# Tuning a minibinder against a fish galectin

The target was a galectin from teleost fish; the sequence used may represent one domain of the protein.

Target sequence: MPNAPTAPGWPGHPGQPLWPGQGQIPGQPGWPSQNPPYVAPSGSLSVPYSLDLPNGIYDKMLITINGQVTLNAKMFTVDFLKGNDIAFHFNPRFNEAGNQVIVRNHKAGDRWGKEERAIQTMFPFMRGAPFEMKILCTSNDFKVAINNVQILEFKHRVPELSKINRISVYNDVILTSVRAETLP

Starting 72-residue minibinder: MSEEDRAIEEAVEEVVKAFRAYKRNGYSRATRARRLNAFIQARRRLGNGEAYERFLDRLEERLKAEFPKLYR

A model of the two together, with the target as the first chain:
């Protein structure tokens, strides 16, 4: 049977800009231009997990997190840290008064800023299910995609990007890998 | 067994099959997609209420028994 001109075998992902590592993007170190060689049978890095970013964040920096939400998850958290401050707090919650929401904020000087809760899609996480999260740092914002679908942007509130030098992942998540890389 | 109980067990089995493939073949886009799709189909079939919570409870029992290092 002839395939439709609208990209037969295509992942069925409509209209979004191509995220790095989506489909046929060749040649980057750490990109899944090949299958990952092996996932450990236990399937996890230790959580809480911390990754140092020695030069901070910067335009075209891509963080790829492969993980799995726990079966009984209440929430999980990804923080981009500048010392004791949280430059970007990304906090999916699985039952906040019956709702599934993603809370984003920053924390500076021991004070939380204004929460952002709107997302561009339906809630993308499912308790028990695996996910691939990509966080693209730009000069203006963080862009977050889950399973190659962009779900939100978060404009930088902490402007000292080179000092945002650690990622922390914690709460109800199993981690397979966390990678940081620079796009061309 | 009730119709709901049957639907739950069938959904659990589809997820377990996907986890067996993941364990056997390792992490890949294909094995991630299969696991994720099994959860999507379970939610579609069972809804997002009590039946789905029972599915998660039953799934937890099966995954802990069959894949103890993956789940604690």
């Amino acid at each position: 049977m002839p395939n439709a001109p609208t990209a037969p075998g295509w992942p069925g992902h409509p209209g979004q800009p191509l995220w790095p590592g989506q489909g046929q993007i060749p040649g980057q170190p750490g990109w899944p231009s090949q299958n990952p060689p092996y996932v450990a049978p236990s399937g996890s890095l230790s959580v809480p997990y911390s990754l140092d970013l020695p030069n901070g964040i910067y335009d075209k920096m891509l963080i790829t997190i492969n993980g799995q939400v726990t079966l009984n998850a209440k929430m999980f958290t990804v923080d981009f840290l500048k010392g004791n401050d949280i430059a970007f707090h990304f906090n999916p919650r699985f039952n906040e008064a019956g709702n599934q929401v993603i809370v984003r904020n920053h924390k500076a000087g021991d004070r939380w800023g204004k929460e952002e809760r709107a997302i561009q899609t339906m809630f993308p996480f499912m308790r028990g299910a695996p996910f691939e999260m990509k966080i693209l740092c730009t000069s203006n914002d963080f862009k977050v995609a889950i399973n190659n679908v962009q779900i939100l942007e978060f404009k930088h509130r902490v402007p000292e990007l080179s000092k945002i030098n650690r990622i922390s992942v914690y709460n109800d998540v199993i981690l397979t890998s966390v990678r940081a890389e620079t796009l061309p | 067994m009730s119709e709901e109980d049957r639907a739950i067990e069938e959904a659990v089995e589809e997820v377990v099959k996907a986890f067996r493939a993941y364990k056997r073949n390792g992490y890949s886009r294909a094995t991630r997609a299969r696991r994720l799709n099994a959860f999507i189909q379970a939610r579609r079939r069972l809804g997002n209420g009590e039946a789905y919570e029972r599915f998660l409870d039953r799934l937890e029992e099966r995954l802990k028994a069959e894949f103890p290092k993956l789940y604690r």

The site combined target strands, carrying Asn66, Gln68, Ala129, Pro130 and Glu132, with loops bearing Leu71, Asn72, Met126 and Arg127. The binder's second helix lay along target Met126 to Glu132, while its third faced target Leu71, Asn72 and Arg127.

All structures and binding effects described here were computed, not measured. Mutations were made in the binder, and each mutant was compared with the current lead, the best design up to that point.

## L36Y

L36Y, in helix 2, sharply decreased predicted affinity. The leucine had only grazed target Ala129, Pro130 and Asn147, whereas tyrosine rested against target Met126 and Ala129. The binder shifted and its Arg35 lost a hydrogen bond to target Gln68, suggesting that the ring needed more room than was available.

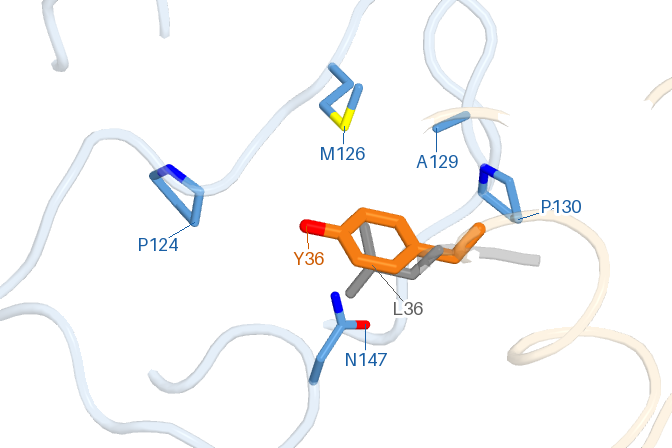
L36Y near target Met126, Ala129 and Pro130, with the old side chain gray, the new one orange and target residues blue. Throughout, dashed lines are the polar contacts of just the one model drawn; the discussion ignores those that don't recur across predictions.

## R35L, L36Y and L70R

Combining R35L and L36Y in helix 2 with L70R in the C-terminal loop was predicted to weaken binding greatly. Tyr36 hydrogen-bonded to target Asn147, but Leu35 could not replace arginine's bond to target Gln68, and Arg70 found no stable partner. The binder moved, and its Phe19 and Tyr71 also lost interactions with that glutamine.

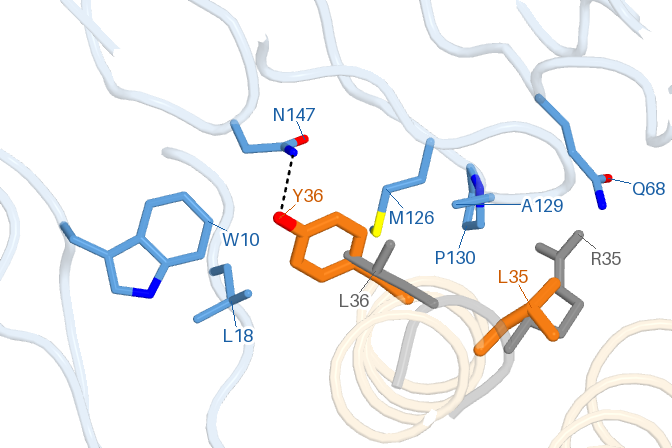
L36Y and R35L with target Gln68, Met126, Pro130 and Asn147.

## I40T, L59N and Y71G

With I40T in helix 2, L59N in helix 3 and Y71G in the terminal loop, predicted affinity fell steeply. Binder Leu59 and Tyr71 had both rested on target Leu71, with the tyrosine also hydrogen-bonding to target Gln68. Neither replacement held a contact, while Thr40, like isoleucine, only brushed target Met126. The individual costs could not be separated.

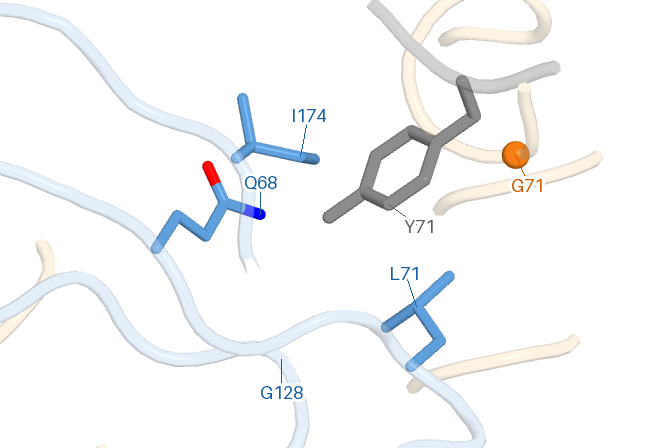
Y71G with target Gln68, Leu71 and Ile174.

## E60L

The helix 3 mutation E60L decreased predicted affinity. Leucine preserved the packing against target Leu71 but gave up glutamate's hydrogen bond to target Asn72, and the binder shifted. A polar tip seemed useful here.

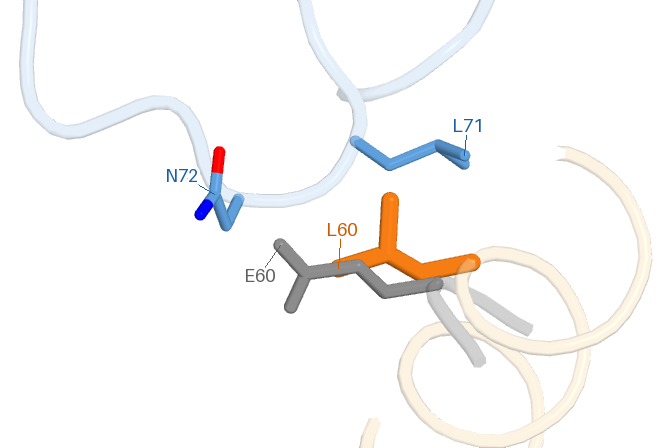
E60L beside target Leu71 and Asn72.

## L59A

L59A, in helix 3, was predicted to weaken binding substantially. Leucine had made a hydrophobic contact with target Leu71, which alanine's methyl group could hardly reach. The binder repositioned, and a new contact between its Tyr71 and target Ile174 apparently did not compensate.

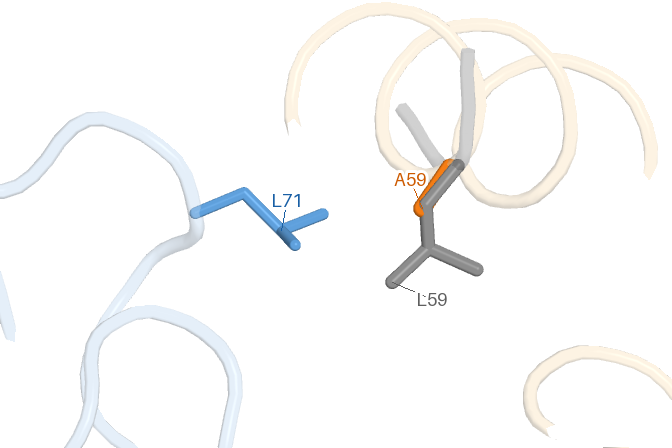
L59A opposite target Leu71.

## N25L, R29K and L70R

Together, N25L in helix 1, R29K in helix 2 and L70R in the terminal loop increased predicted affinity. Arg70 hydrogen-bonded to target Gln68, which leucine had only skimmed, and binder Tyr27 gained packing against target Tyr38. Lys29 lost arginine's contact with target Pro32, and binder position 25 had no lasting contact before or after. The new interactions may have helped, but no mutation was tested alone. This mutant became the current lead.

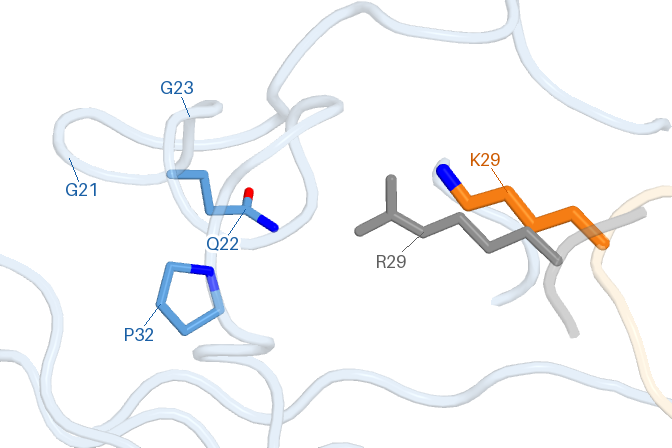
R29K with target Gly21, Gln22, Gly23 and Pro32.

## R35L

Predicted affinity decreased with R35L in helix 2. Both side chains lay against target Pro130, but binder Arg32 lost its salt bridge to target Glu132, and binder Tyr27 its packing against target Tyr38. The cost may therefore have been indirect.

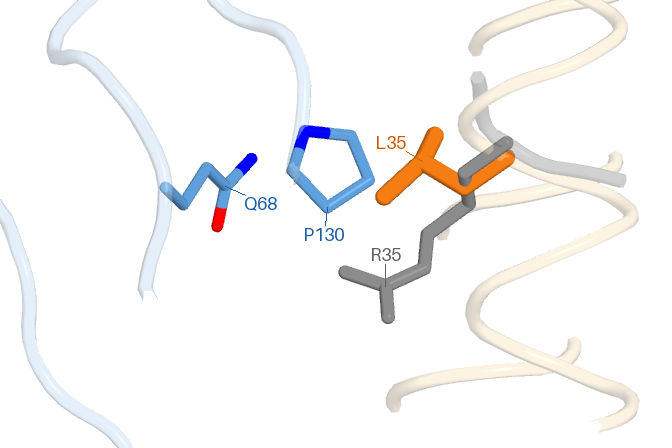
R35L near target Gln68 and Pro130.

## E53R

E53R, a charge reversal in helix 3, caused a large decrease in predicted affinity. Glutamate had formed a salt bridge with target Arg127. Arginine hydrogen-bonded to target Asn72 but brought positive charge close to Arg127, probably turning attraction into repulsion.

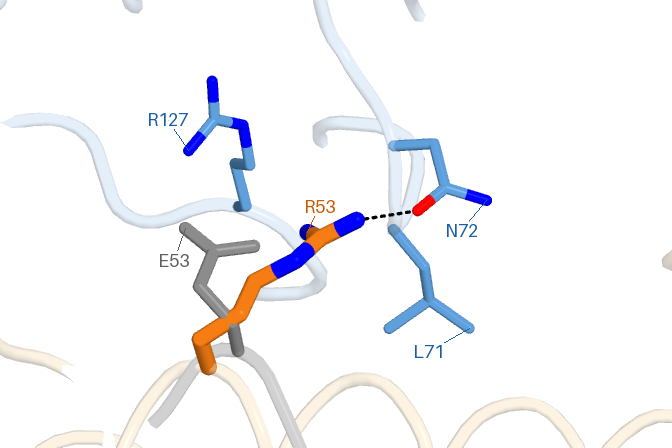
E53R with target Asn72 and Arg127.

## L59M

The conservative mutation L59M in helix 3 was predicted to weaken binding greatly. Methionine still met target Leu71. Elsewhere, binder Asn48 gained a hydrogen bond to target Gln100, and binder Tyr27 lost packing against target Tyr38. These contacts did not explain so large a loss; perhaps branched leucine fitted better than flexible methionine.

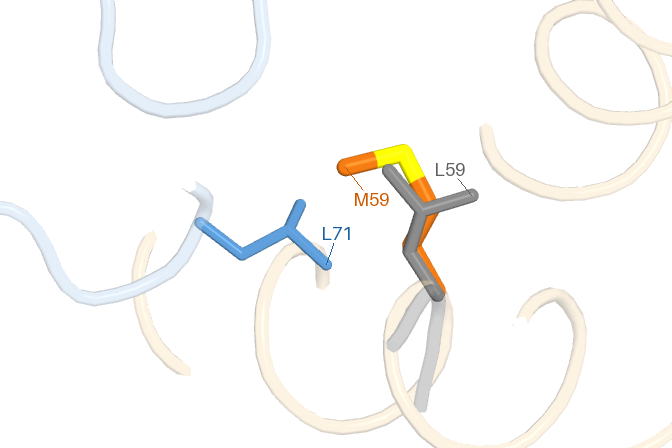
L59M beside target Leu71.

## F19Q, Y27N and Y52G

F19Q in helix 1, Y27N in the following loop and Y52G in helix 3 sharply decreased predicted affinity. Phe19 had leaned on target Gln68, Tyr27 had engaged target Tyr38, Pro41, Asn66 and Thr176, and Tyr52 had grazed target Met126. The mutant could not be placed reliably, so its contacts were unknown. Removing three aromatic rings may have harmed the interface, the fold or both.

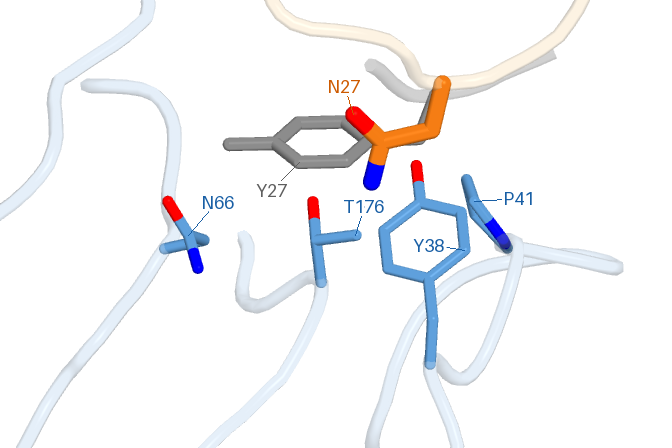
Y27N overlaid on the current lead's pose, with target Tyr38, Pro41, Asn66 and Thr176.

## L56F

L56F, in helix 3, was predicted to strengthen binding. Leucine had packed against target Arg127, and phenylalanine reached target Leu71 as well, so the broader ring plausibly helped by bridging two loops. As the binder shifted, its Leu36 traded target Asn147 for Pro130 and its Leu63 settled onto target Leu71, although its Tyr27 lost packing against target Tyr38. This mutant became the current lead.

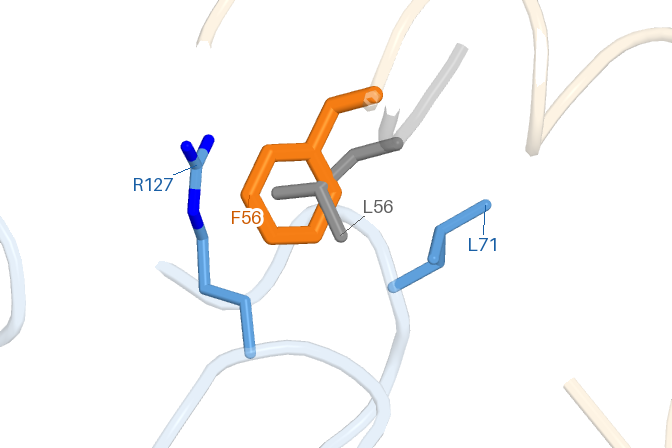
L56F with target Leu71 and Arg127.

## L36Y with Phe56 present

On this background, L36Y in helix 2 greatly decreased predicted affinity. Tyrosine exchanged leucine's contact with target Pro130 for one with Met126. The binder moved and its Tyr27 came off target Thr176, again suggesting too much bulk at position 36.

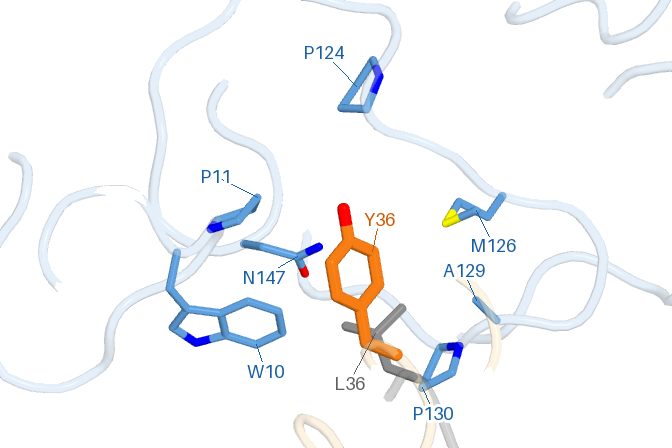
L36Y among target Met126, Ala129, Pro130 and Asn147.

## F19Q, L36Y and L59A

F19Q, L36Y and L59A, one in each helix, were predicted to weaken binding severely. The original residues had contacted target Gln68, Pro130 and Leu71, respectively. No dependable bound arrangement emerged, so new contacts could not be assessed, but L36Y and L59A had each been costly alone.

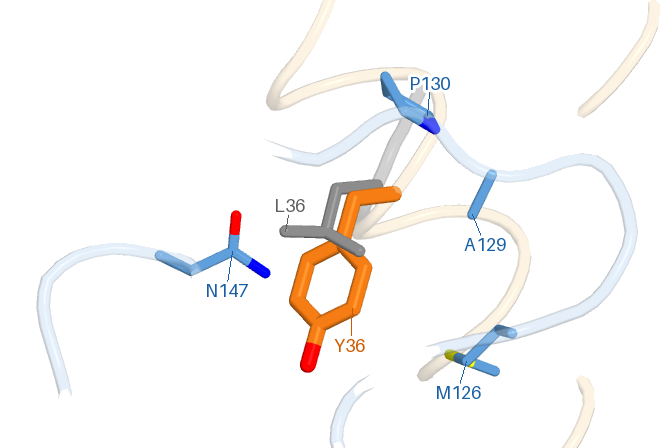
L36Y superimposed on the current lead's pose, near target Met126, Ala129 and Pro130.

## L63V

Predicted affinity dropped steeply with L63V in helix 3. Valine still touched target Leu71, but the binder shifted: its Phe19 left target Gln68, and its Tyr27 and Arg32 lost interactions with target Asn66. Keeping the shorter side chain in contact may have pulled other parts out of place.

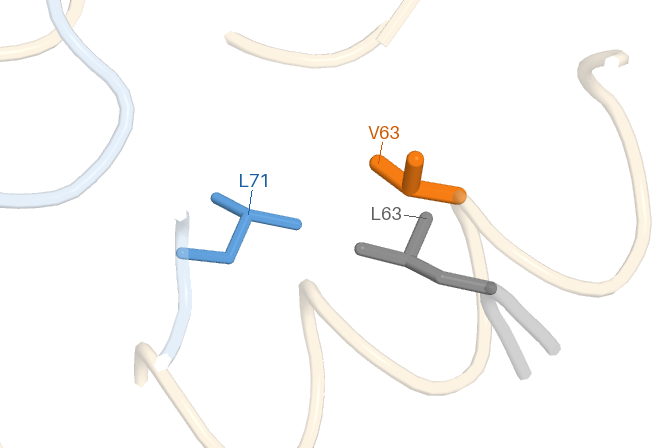
L63V next to target Leu71.

## Y27F

Y27F, in the loop after helix 1, left predicted affinity about unchanged. Phenylalanine lost the hydrogen bond to target Asn66 but kept the packing against Asn66 and Thr176, so the hydroxyl appeared dispensable. The current lead retained tyrosine.

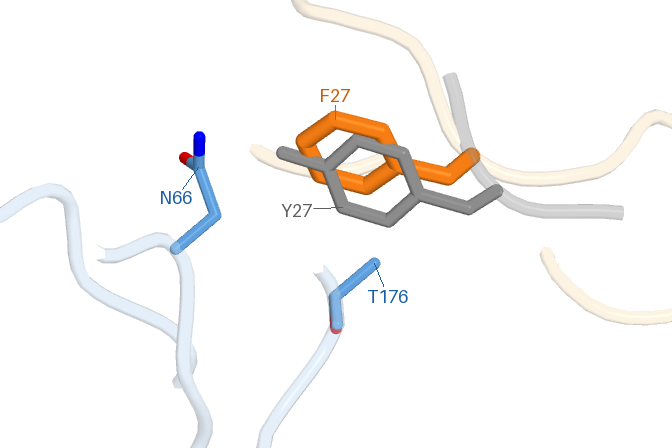
Y27F with target Asn66 and Thr176.

## F19I, E60Q and R70H

F19I in helix 1, E60Q in helix 3 and R70H in the terminal loop together decreased predicted affinity sharply. Ile19 lost phenylalanine's contact with target Gln68, whereas Gln60 preserved the interactions with target Leu71 and Asn72. Arg70 by then only brushed target Ser44 and Ile174, and histidine held no contact. Binder Tyr71 gained packing against target Leu71, but binder Phe39 left target Met126. Lost aromatic packing was a plausible cause, though no single mutation could be blamed.

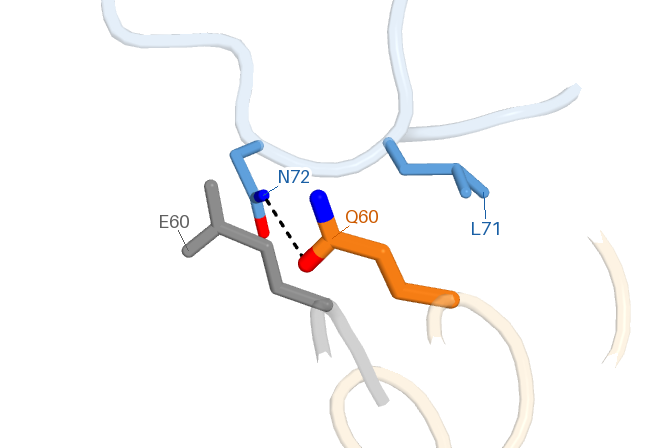
E60Q beside target Leu71 and Asn72.

## The final design

The best design carried N25L, R29K, L56F and L70R. Its interface was modelled with confidence, and it was predicted to bind far more strongly than the starting design.

Final sequence: MSEEDRAIEEAVEEVVKAFRAYKRLGYSKATRARRLNAFIQARRRLGNGEAYERFFDRLEERLKAEFPKRYR

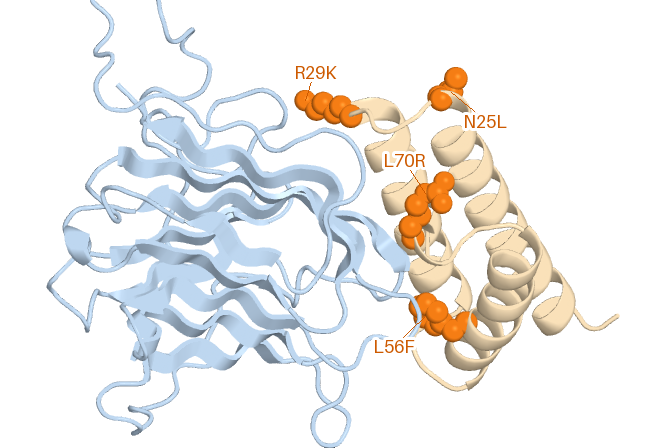
The final complex, with the target pale blue, the binder pale orange and side chains that differ from the start as orange spheres.

## What this target wants from a binder

The predictions favored a closely fitted hydrophobic cluster around target Leu71, built from binder Phe56, Leu59 and Leu63. Shape appeared to matter, since even methionine at 59 or valine at 63 was heavily penalized. Beside this cluster, they favored an acidic residue at binder position 53 facing target Arg127, and a hydrogen-bonding side chain at 60 facing target Asn72.

Along helix 2, the favored design placed Leu36 and Arg35 against target Pro130, Phe39 over target Met126 and Ala129, and Arg32 in a salt bridge with target Glu132. Binder position 27 accepted tyrosine or phenylalanine. Support for binder Phe19, Arg70 and Tyr71 was less direct, because those positions changed only in combinations.

The changes to avoid, according to the predictions, were a bulky tyrosine at binder position 36, a positive charge at 53, leucine at 35 or 60, shorter side chains at 59 or 63, and the removal of several aromatic rings at once.